User: What chemical problem does this site pose for a nanobody? The target is a polymerase beta nucleotidyltransferase domain-containing protein from candidate-phyla bacteria.

Target sequence: MTDKEMKKRIKQIIFRHLPPKEYQVFLYGSRVTGKAWQWSDYDVGIMGKKPVPTMTLVEIEDDLENSDLPVMVEVVDFYKVGESFKQLALQKVESWN

Starting nanobody: QVQLVESGGGLVQAGDSLRLACAASGITSLIRKYGWFRQAPGKEREYIARISRRGRKTYYADSVKGRYTISRDNAKNTAYLQMNSLKPEDTANYYCAARDYLSSPRSGDLFDYWGQGTQVTVSS

Co-folded model of the target and the binder:
Amino acid sequence: MTDKEMKKRIKQIIFRHLPPKEYQVFLYGSRVTGKAWQWSDYDVGIMGKKPVPTMTLVEIEDDLENSDLPVMVEVVDFYKVGESFKQLALQKVESWN
Amino acid sequence: QVQLVESGGGLVQAGDSLRLACAASGITSLIRKYGWFRQAPGKEREYIARISRRGRKTYYADSVKGRYTISRDNAKNTAYLQMNSLKPEDTANYYCAARDYLSSPRSGDLFDYWGQGTQVTVSS
């Protein structure tokens, strides 16, 4: 499974649970900074005007875990992250909506 | 809001097996992943294993791959590390770590909660 195919599958799973007009979804971390290798995790950020409900995050990650993806995907709601983490992570992102 | 206590460490001989346990307490229904780290004297902490919420995805460092197995029992709120074919270089303090859905990540941290550690000593 290629990087492009992984991204497509991850997007499909996430957007089954999140309205794209209410939440920005983006890739960050090693996959966008150029430090990733073939089996590196995917770090996916979500940002909206209000936090993602906790059970929605659980359902998204359960669907990702039960999928055929060969890698781990970590989904983070940026609504509540610490400011230093946010500033560093948002320096380089790949927008998905 | 989660406390982790490791157990199962001890003194063993090279070639032996040992099983570590990490008992979680507090708000455990929202734990998303567990990890294991180790630190030998004078060395940096090494990230050695991780397991996803349902146990379907795992990670192992090359130094332990094929010899160690991480598992979890969600009914008991416990993670395990089965260590086989132990070598003297596996001697270290072993730490359990966990992340839940309630904590905010700080500086790209992989884990939010840490145990106190359990010592494993492998004699030749």
């Amino acid at each position: 499974m290629t990087d492009k195919e992984m991204k497509k599958r991850i997007k499909q799973i996430i957007f089954r649970h999140l309205p794209p007009k209410e939440y920005q979804v983006f890739l960050y971390g090693s996959r966008v900074t150029g430090k990733a290798w073939q089996w590196s995790d995917y770090d996916v950020g979500i940002m909206g005007k209000k936090p993602v409900p906790t059970m929605t995050l659980v359902e998204i990650e359960d669907d990702l875990e039960n999928s055929d993806l060969p890698v781990m995907v970590e989904v983070v709601d940026f609504y509540k992250v610490g400011e230093s983490f946010k500033q560093l992570a948002l320096q380089k992102v790949e927008s998905w909506n | 809001q989660v406390q982790l206590v490791e157990s199962g460490g001890g003194l063993v001989q090279a070639g032996d097996s040992l099983r570590l346990a990490c008992a979680a307490s507090g708000i455990t229904s929202l734990i998303r992943k567990y990890g294991w780290f180790r630190q030998a004297p004078g060395k940096e902490r090494e990230y050695i294993a991780r397991i996803s919420r349902r146990g379907r995805k795992t990670y192992y460092a090359d130094s332990v791959k094929g010899r160690y197995t991480i598992s979890r029992d969600n009914a008991k709120n416990t993670a395990y590390l089965q260590m086989n074919s132990l070598k003297p270089e596996d001697t270290a303090n072993y730490y359990c770590a966990a992340r839940d859905y309630l904590s905010s990540p700080r500086s790209g941290d992989l884990f939010d909660y840490w145990g106190q550690g359990t010592q494993v000593t492998v004699s030749s």

Expert: The site mixes acidic side chains with hydrophobic patches, so a binder must cover nonpolar surface without stranding charges. All structures and changes in binding here are computed, not measured.

Numbering is sequential along each chain. Changes are to the binder, and the residues they touch are the target's unless stated otherwise. Each variant is compared with the parent, the best design so far.

User: In CDR2, Arg50 pairs with Asp41 and touches Met72, while Arg56 hydrogen-bonds to Glu65 and Asn66. Which way does binding move with arginine 50 to glutamate and arginine 56 to aspartate?

Expert: Sharply downward, by prediction. No reliable pose emerges, probably because the acidic surface repels the new carboxylates.

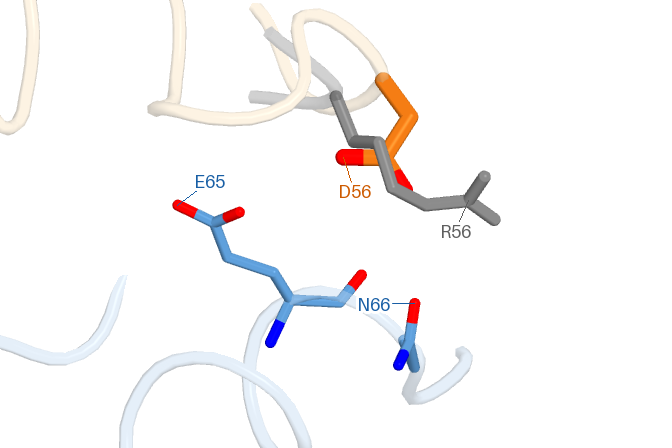
Arginine 56 to aspartate near Glu65 and Asn66, with old side chains gray, new ones orange and target residues blue. These views use one predicted model apiece and draw its polar contacts as dashes; only those that persist from model to model count as bonds in the text.

User: In CDR3, Tyr101 lies against Leu57, Val58 and Glu61, hydrogen-bonding to the last; Arg106 grazes Phe85. Do tyrosine 101 to phenylalanine and arginine 106 to glutamine help or harm?

Expert: They help in the model, and this becomes the parent. Phe101 keeps the packing, suggesting the hydroxyl is dispensable, and Gln106's backbone bonds to Ser84. Either change could be responsible.

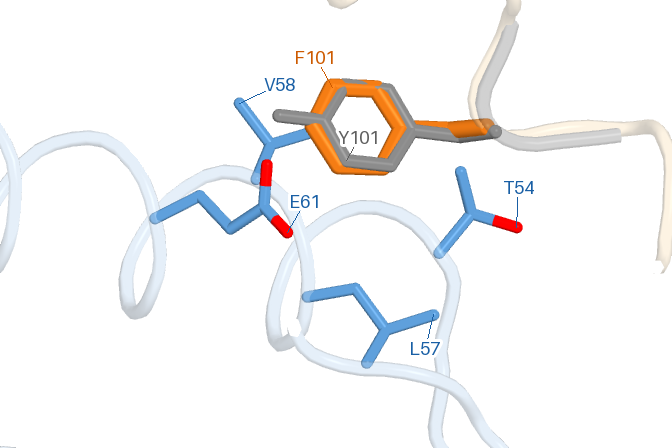
Tyrosine 101 to phenylalanine beside Thr54, Leu57, Val58 and Glu61.

User: Arg32 in CDR1 pairs with Glu61 and touches Glu74 and Val75's backbone. Does arginine 32 to leucine, with arginine 50 to phenylalanine, reduce affinity?

Expert: Yes, predicted affinity seems to fall steeply, with no dependable pose. Hydrophobic replacements presumably leave Glu61 and Asp41 without partners.

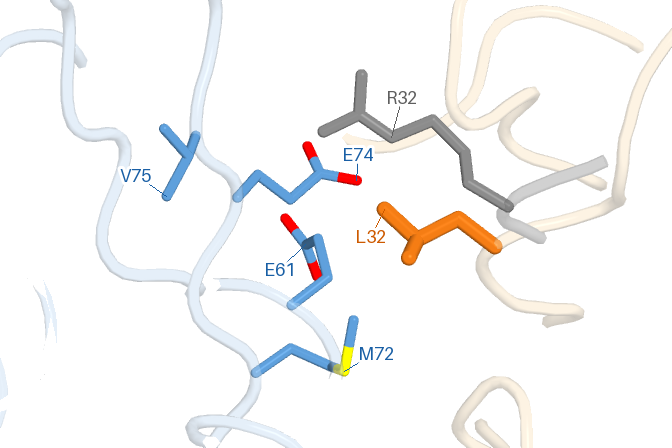
Arginine 32 to leucine near Glu61, Met72, Glu74 and Val75.

User: Arg54 in CDR2 pairs with Asp62 and rests on Glu65. Does arginine 54 to leucine, with arginine 56 to lysine, reduce affinity?

Expert: No, it raises predicted affinity, and both changes are kept. Leu54 still covers Asp62 and Glu65, while Lys56 keeps the bonds to Glu65 and Asn66. Packing may matter more than charge at 54.

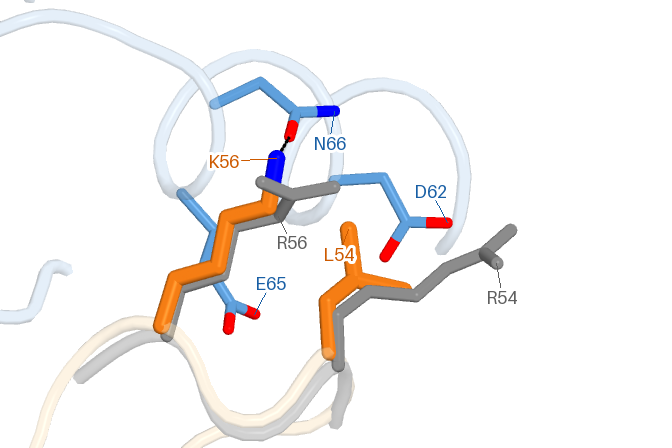
Arginine 54 to leucine and arginine 56 to lysine beside Asp62, Glu65 and Asn66.

User: Given those contacts for Lys56, and Phe101's on the Leu57 patch, where do lysine 56 to isoleucine and phenylalanine 101 to serine take binding?

Expert: Far downward in the prediction. Ile56 loses the Asn66 bond, and Ser101, likely too small to cover the patch, makes no lasting contact.

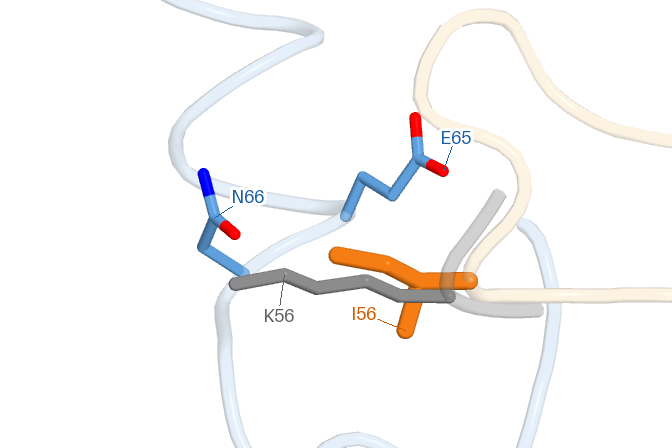
Lysine 56 to isoleucine near Glu65 and Asn66.

User: Leu54's backbone bonds to Glu65, and Leu102 in CDR3 brushes Thr54. Do leucine 54 to proline and leucine 102 to asparagine help or harm?

Expert: They harm predicted binding badly. Proline has no amide hydrogen to give Glu65, a plausible cause, and it also leaves Asp62. Asn102 finds no steady partner.

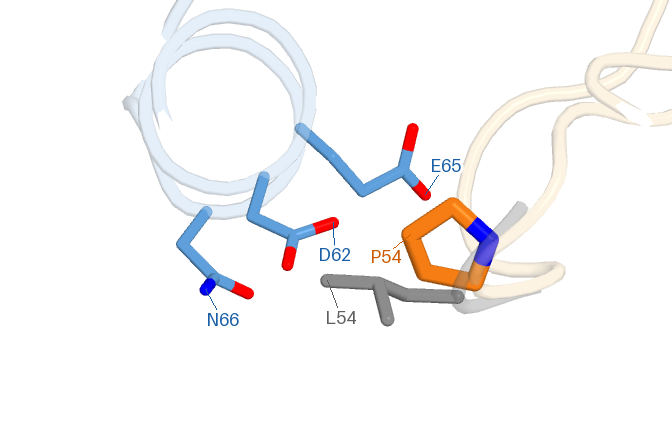
Leucine 54 to proline near Asp62, Glu65 and Asn66.

User: Arg53 touches Val58 and pairs with Asp62; its backbone and Gly55's bond to Glu65. Does arginine 53 to serine, with glycine 55 to phenylalanine, reduce affinity?

Expert: Yes, computed affinity seems to drop greatly, and the pose becomes uncertain. Serine cannot form the salt bridge, and a bulky ring may distort the turn around Glu65.

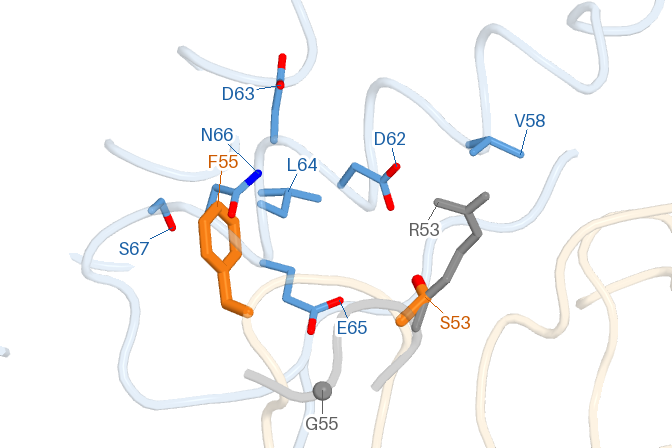
Arginine 53 to serine and glycine 55 to phenylalanine, laid onto the earlier pose near Val58 and Asp62 through Ser67.

User: Gly55 holds Glu65, and Phe101 covers Leu57 and Val58. Does glycine 55 to arginine, with phenylalanine 101 to arginine, reduce affinity?

Expert: Yes, it greatly reduces modelled affinity. Arg55 keeps the backbone bond, but Arg101 loses the patch, the pose shifts, and the binder's Arg32 leaves Glu61. Extra positive charge apparently cannot replace the ring's fit.

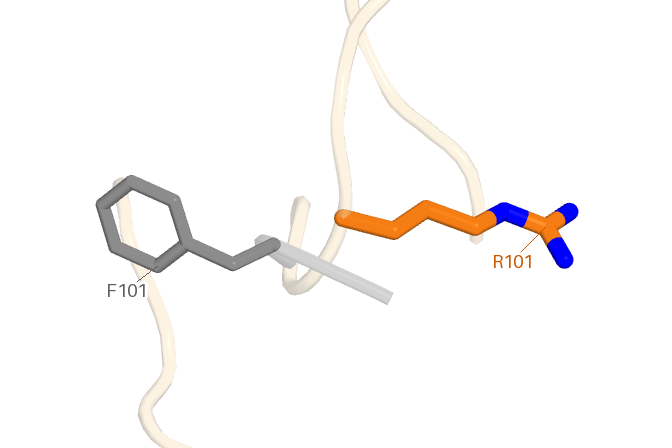
Phenylalanine 101 to arginine, with the old binder laid onto the new pose and no target residue close enough to draw.

User: Leu30 in CDR1 rests on Thr54, and Arg50 pairs with Asp41. Which direction follows leucine 30 to valine and arginine 50 to tyrosine?

Expert: Downward, the model says. Val30 touches Val58 instead, and Tyr50 keeps only Met72. The binder's Lys33 also loses Glu74, so two lost salt bridges may contribute.

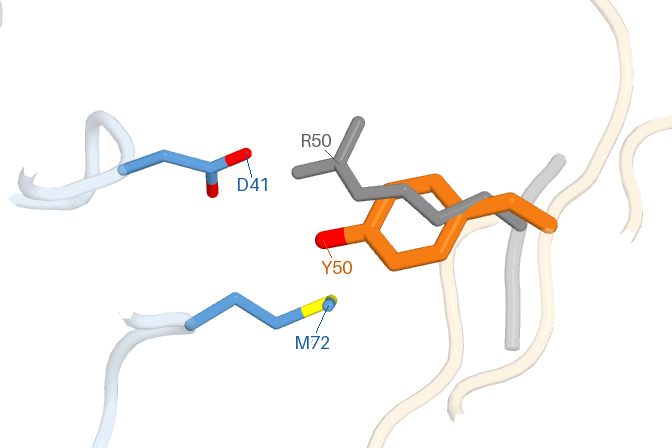
Arginine 50 to tyrosine beside Asp41 and Met72.

User: With Leu30 on Thr54 and Leu54 over Asp62 and Glu65, do leucine 30 to methionine and leucine 54 to asparagine help or harm?

Expert: They harm predicted binding severely. Asn54 adds a hydrogen bond to Glu65 but uncovers Asp62, Met30 loses Thr54, and the binder's Arg32 loses Glu74. The new bond seemingly cannot repay those losses.

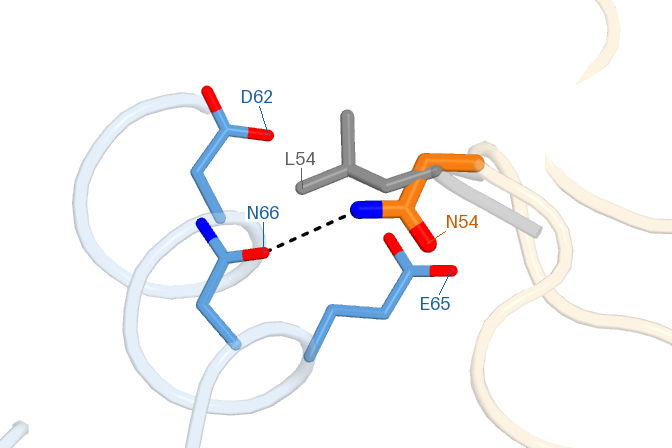
Leucine 54 to asparagine near Asp62, Glu65 and Asn66.

User: Arg53 and Leu54 both contact Asp62. Does arginine 53 to glycine, with leucine 54 to histidine, reduce affinity?

Expert: Yes, predicted affinity seems much lower. Both backbones still bond to Glu65, but Gly53 gives up Val58 and Asp62. His54's hydrogen bond to Asp62 is probably a poor substitute for the salt bridge.

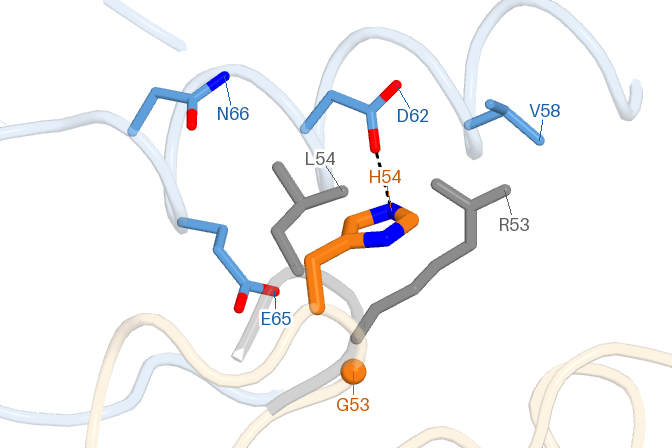
Arginine 53 to glycine and leucine 54 to histidine near Val58, Asp62, Glu65 and Asn66.

User: Arg50 meets Asp41 and Met72, and Phe101 sits against Glu61. Does arginine 50 to histidine, with phenylalanine 101 to tyrosine, reduce affinity?

Expert: No, it leaves predicted affinity about as it is. His50 loses Asp41, but Tyr101 bonds to Glu61 and reaches Thr54, and the binder's Tyr59 gains Val71 and Met72. These gains may offset the loss.

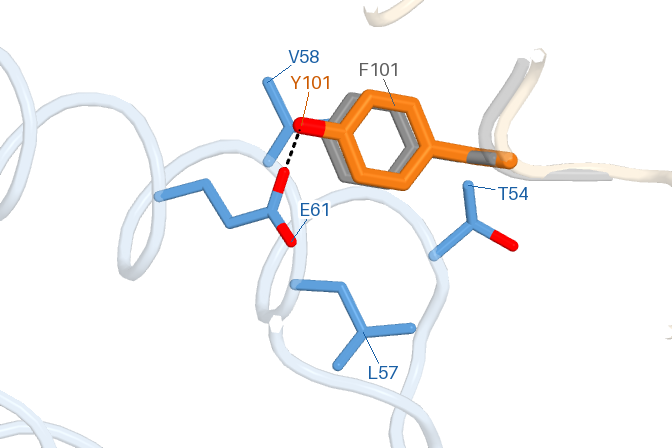
Phenylalanine 101 to tyrosine beside Thr54, Leu57, Val58 and Glu61.

User: In CDR3, Arg99 pairs with Glu74, and Ser104 bonds to Lys80's backbone. How does binding move with arginine 99 to isoleucine and serine 104 to tryptophan?

Expert: Downward, by prediction. Trp104 spreads over Leu57, Val76, Asp77, Lys80 and Val81, but Ile99 has no stable contact. Losing the Glu74 salt bridge may outweigh the added packing.

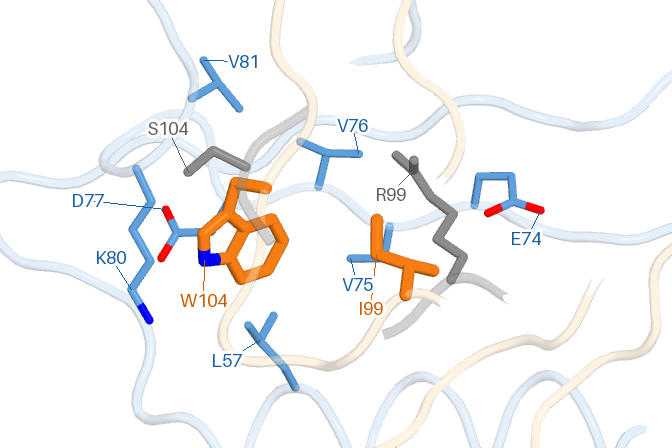
Arginine 99 to isoleucine and serine 104 to tryptophan near Leu57, Glu74, Val76 and Lys80.

User: Leu102 skims Thr54, and Ser104 holds Lys80. Do leucine 102 to threonine and serine 104 to leucine help or harm?

Expert: Neither, really, in the model. Neither new residue keeps a steady contact, suggesting that the old ones contribute little.

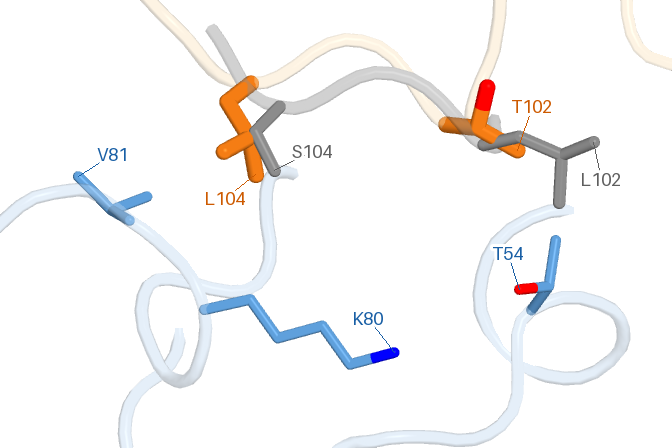
Leucine 102 to threonine and serine 104 to leucine near Thr54, Lys80 and Val81.

User: Arg32 bridges Glu61 and Glu74. Lys57 in CDR2 touches Met72 and bonds to the backbones of Glu65, Ser67 and Leu69. Does arginine 32 to lysine, with lysine 57 to phenylalanine, reduce affinity?

Expert: No, predicted affinity seems to increase, making this the parent. Lys32 keeps both salt bridges, Phe57 lies against Glu65, Pro70, Val71 and Met72, and the binder's Lys56 takes over backbone bonds to Glu65 and Ser67. The ring plausibly suits this nonpolar loop, though neither change appears alone.

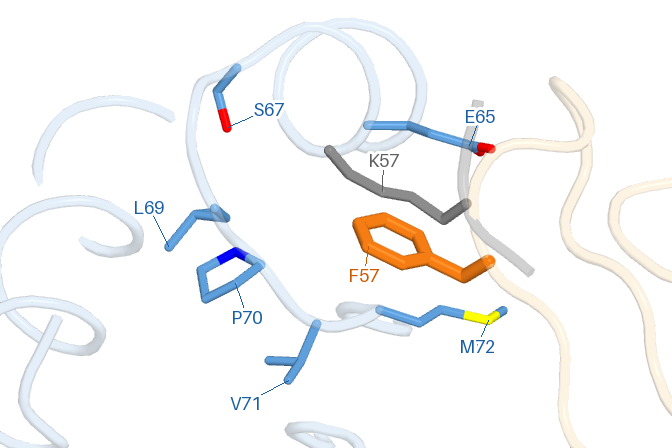
Lysine 57 to phenylalanine beside Glu65, Pro70, Val71 and Met72.

User: Leu30 touches Thr54, and Ser107 in CDR3 grazes Phe85. Does leucine 30 to phenylalanine, with serine 107 to isoleucine, reduce affinity?

Expert: No, computed affinity stays about level. Phe30 adds Met55 and Val58, and Ile107 meets Ser84, Phe85 and Leu88. Contacts with Lys80 and Gly82 disappear, perhaps cancelling the gain.

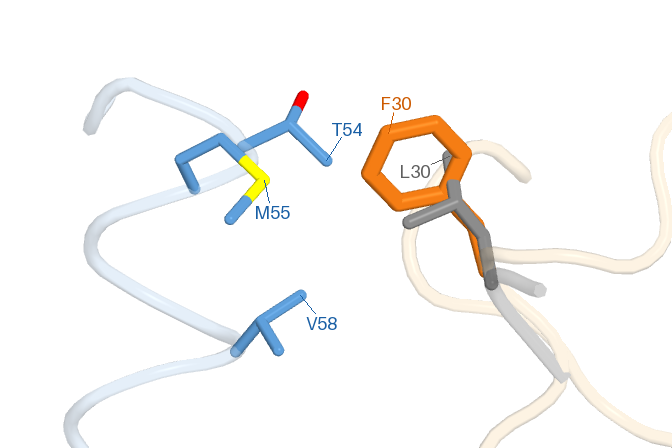
Leucine 30 to phenylalanine near Thr54, Met55 and Val58.

User: Ser52 in CDR2 hydrogen-bonds to Glu65, and Arg50 pairs with Asp41. Which way do arginine 50 to lysine and serine 52 to aspartate send binding?

Expert: Steeply downward in the prediction. Lys50 hardly reaches Asp41 or Met72, and Asp52 puts negative charge beside Glu65, where repulsion is likely.

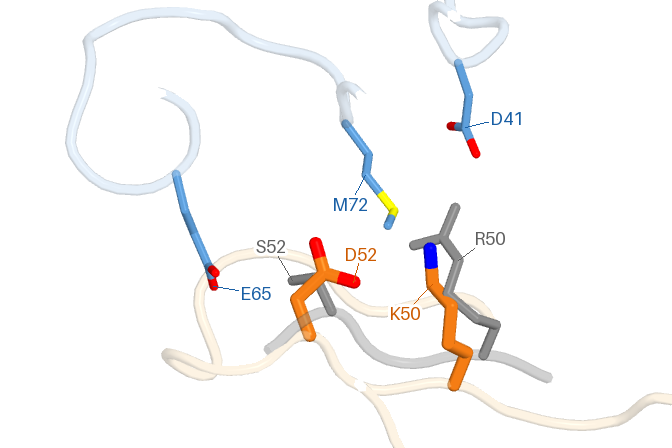
Arginine 50 to lysine and serine 52 to aspartate near Asp41, Glu65 and Met72.

User: Lys56 bonds to Glu65 and Ser67, while Gly108 in CDR3 is just within reach of Phe85. Do lysine 56 to arginine and glycine 108 to tyrosine help or harm?

Expert: Neither appreciably, as modelled. Arg56 adds a bond to Leu69's backbone, and Tyr108 meets Tyr28, Phe85, Leu88 and Ala89. The contacts do not explain why no benefit follows.

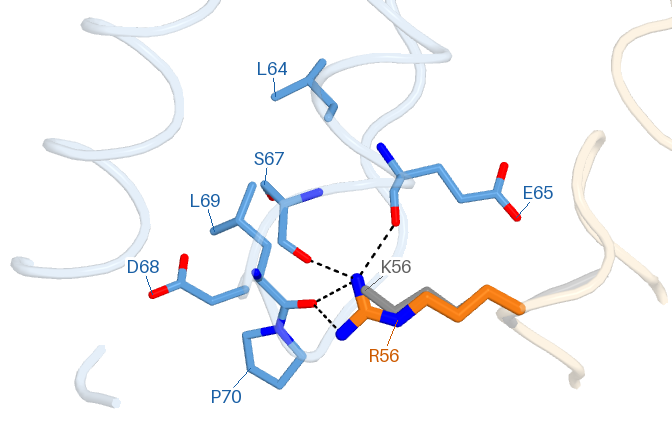
Lysine 56 to arginine near Glu65, Ser67 and Leu69.

User: Which design comes out best overall?

Expert: The parent carrying Lys32, Leu54, Lys56, Phe57, Phe101 and Gln106. It is predicted to bind far better than the start, with a confidently modelled interface.

Final sequence: QVQLVESGGGLVQAGDSLRLACAASGITSLIKKYGWFRQAPGKEREYIARISRLGKFTYYADSVKGRYTISRDNAKNTAYLQMNSLKPEDTANYYCAARDFLSSPQSGDLFDYWGQGTQVTVSS

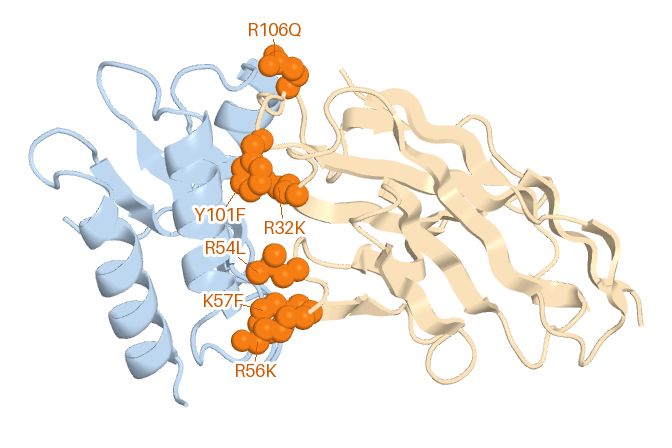
The final complex, with the target pale blue, the binder pale orange and side chains that differ from the start as orange spheres.

User: What does this target want from a binder?

Expert: Changes come in pairs, so individual roles are inferred. The predictions favor a CDR2 turn that holds the target's Glu65 through Ser52 and the backbones of Leu54, Gly55 and Lys56. They also favor positive side chains facing the target's acids: Lys32 at Glu61 and Glu74, Lys33 and Arg99 at Glu74, Arg53 at Asp62, and Arg50 at Asp41, although histidine at 50 is tolerated alongside Tyr101. Either lysine or arginine suits 56.

For packing, they favor an aromatic ring at 101 over the target's Leu57 and Val58, phenylalanine at 57 against Pro70 through Met72, and leucine at 54. Extra bulk at 30, 107 or 108 brings no clear predicted gain.

They disfavor acidic residues in CDR2, removing the charge at 32, 53 or 99, proline or polar replacements for Leu54, replacing Gly55 with a large residue, and losing the ring at 101.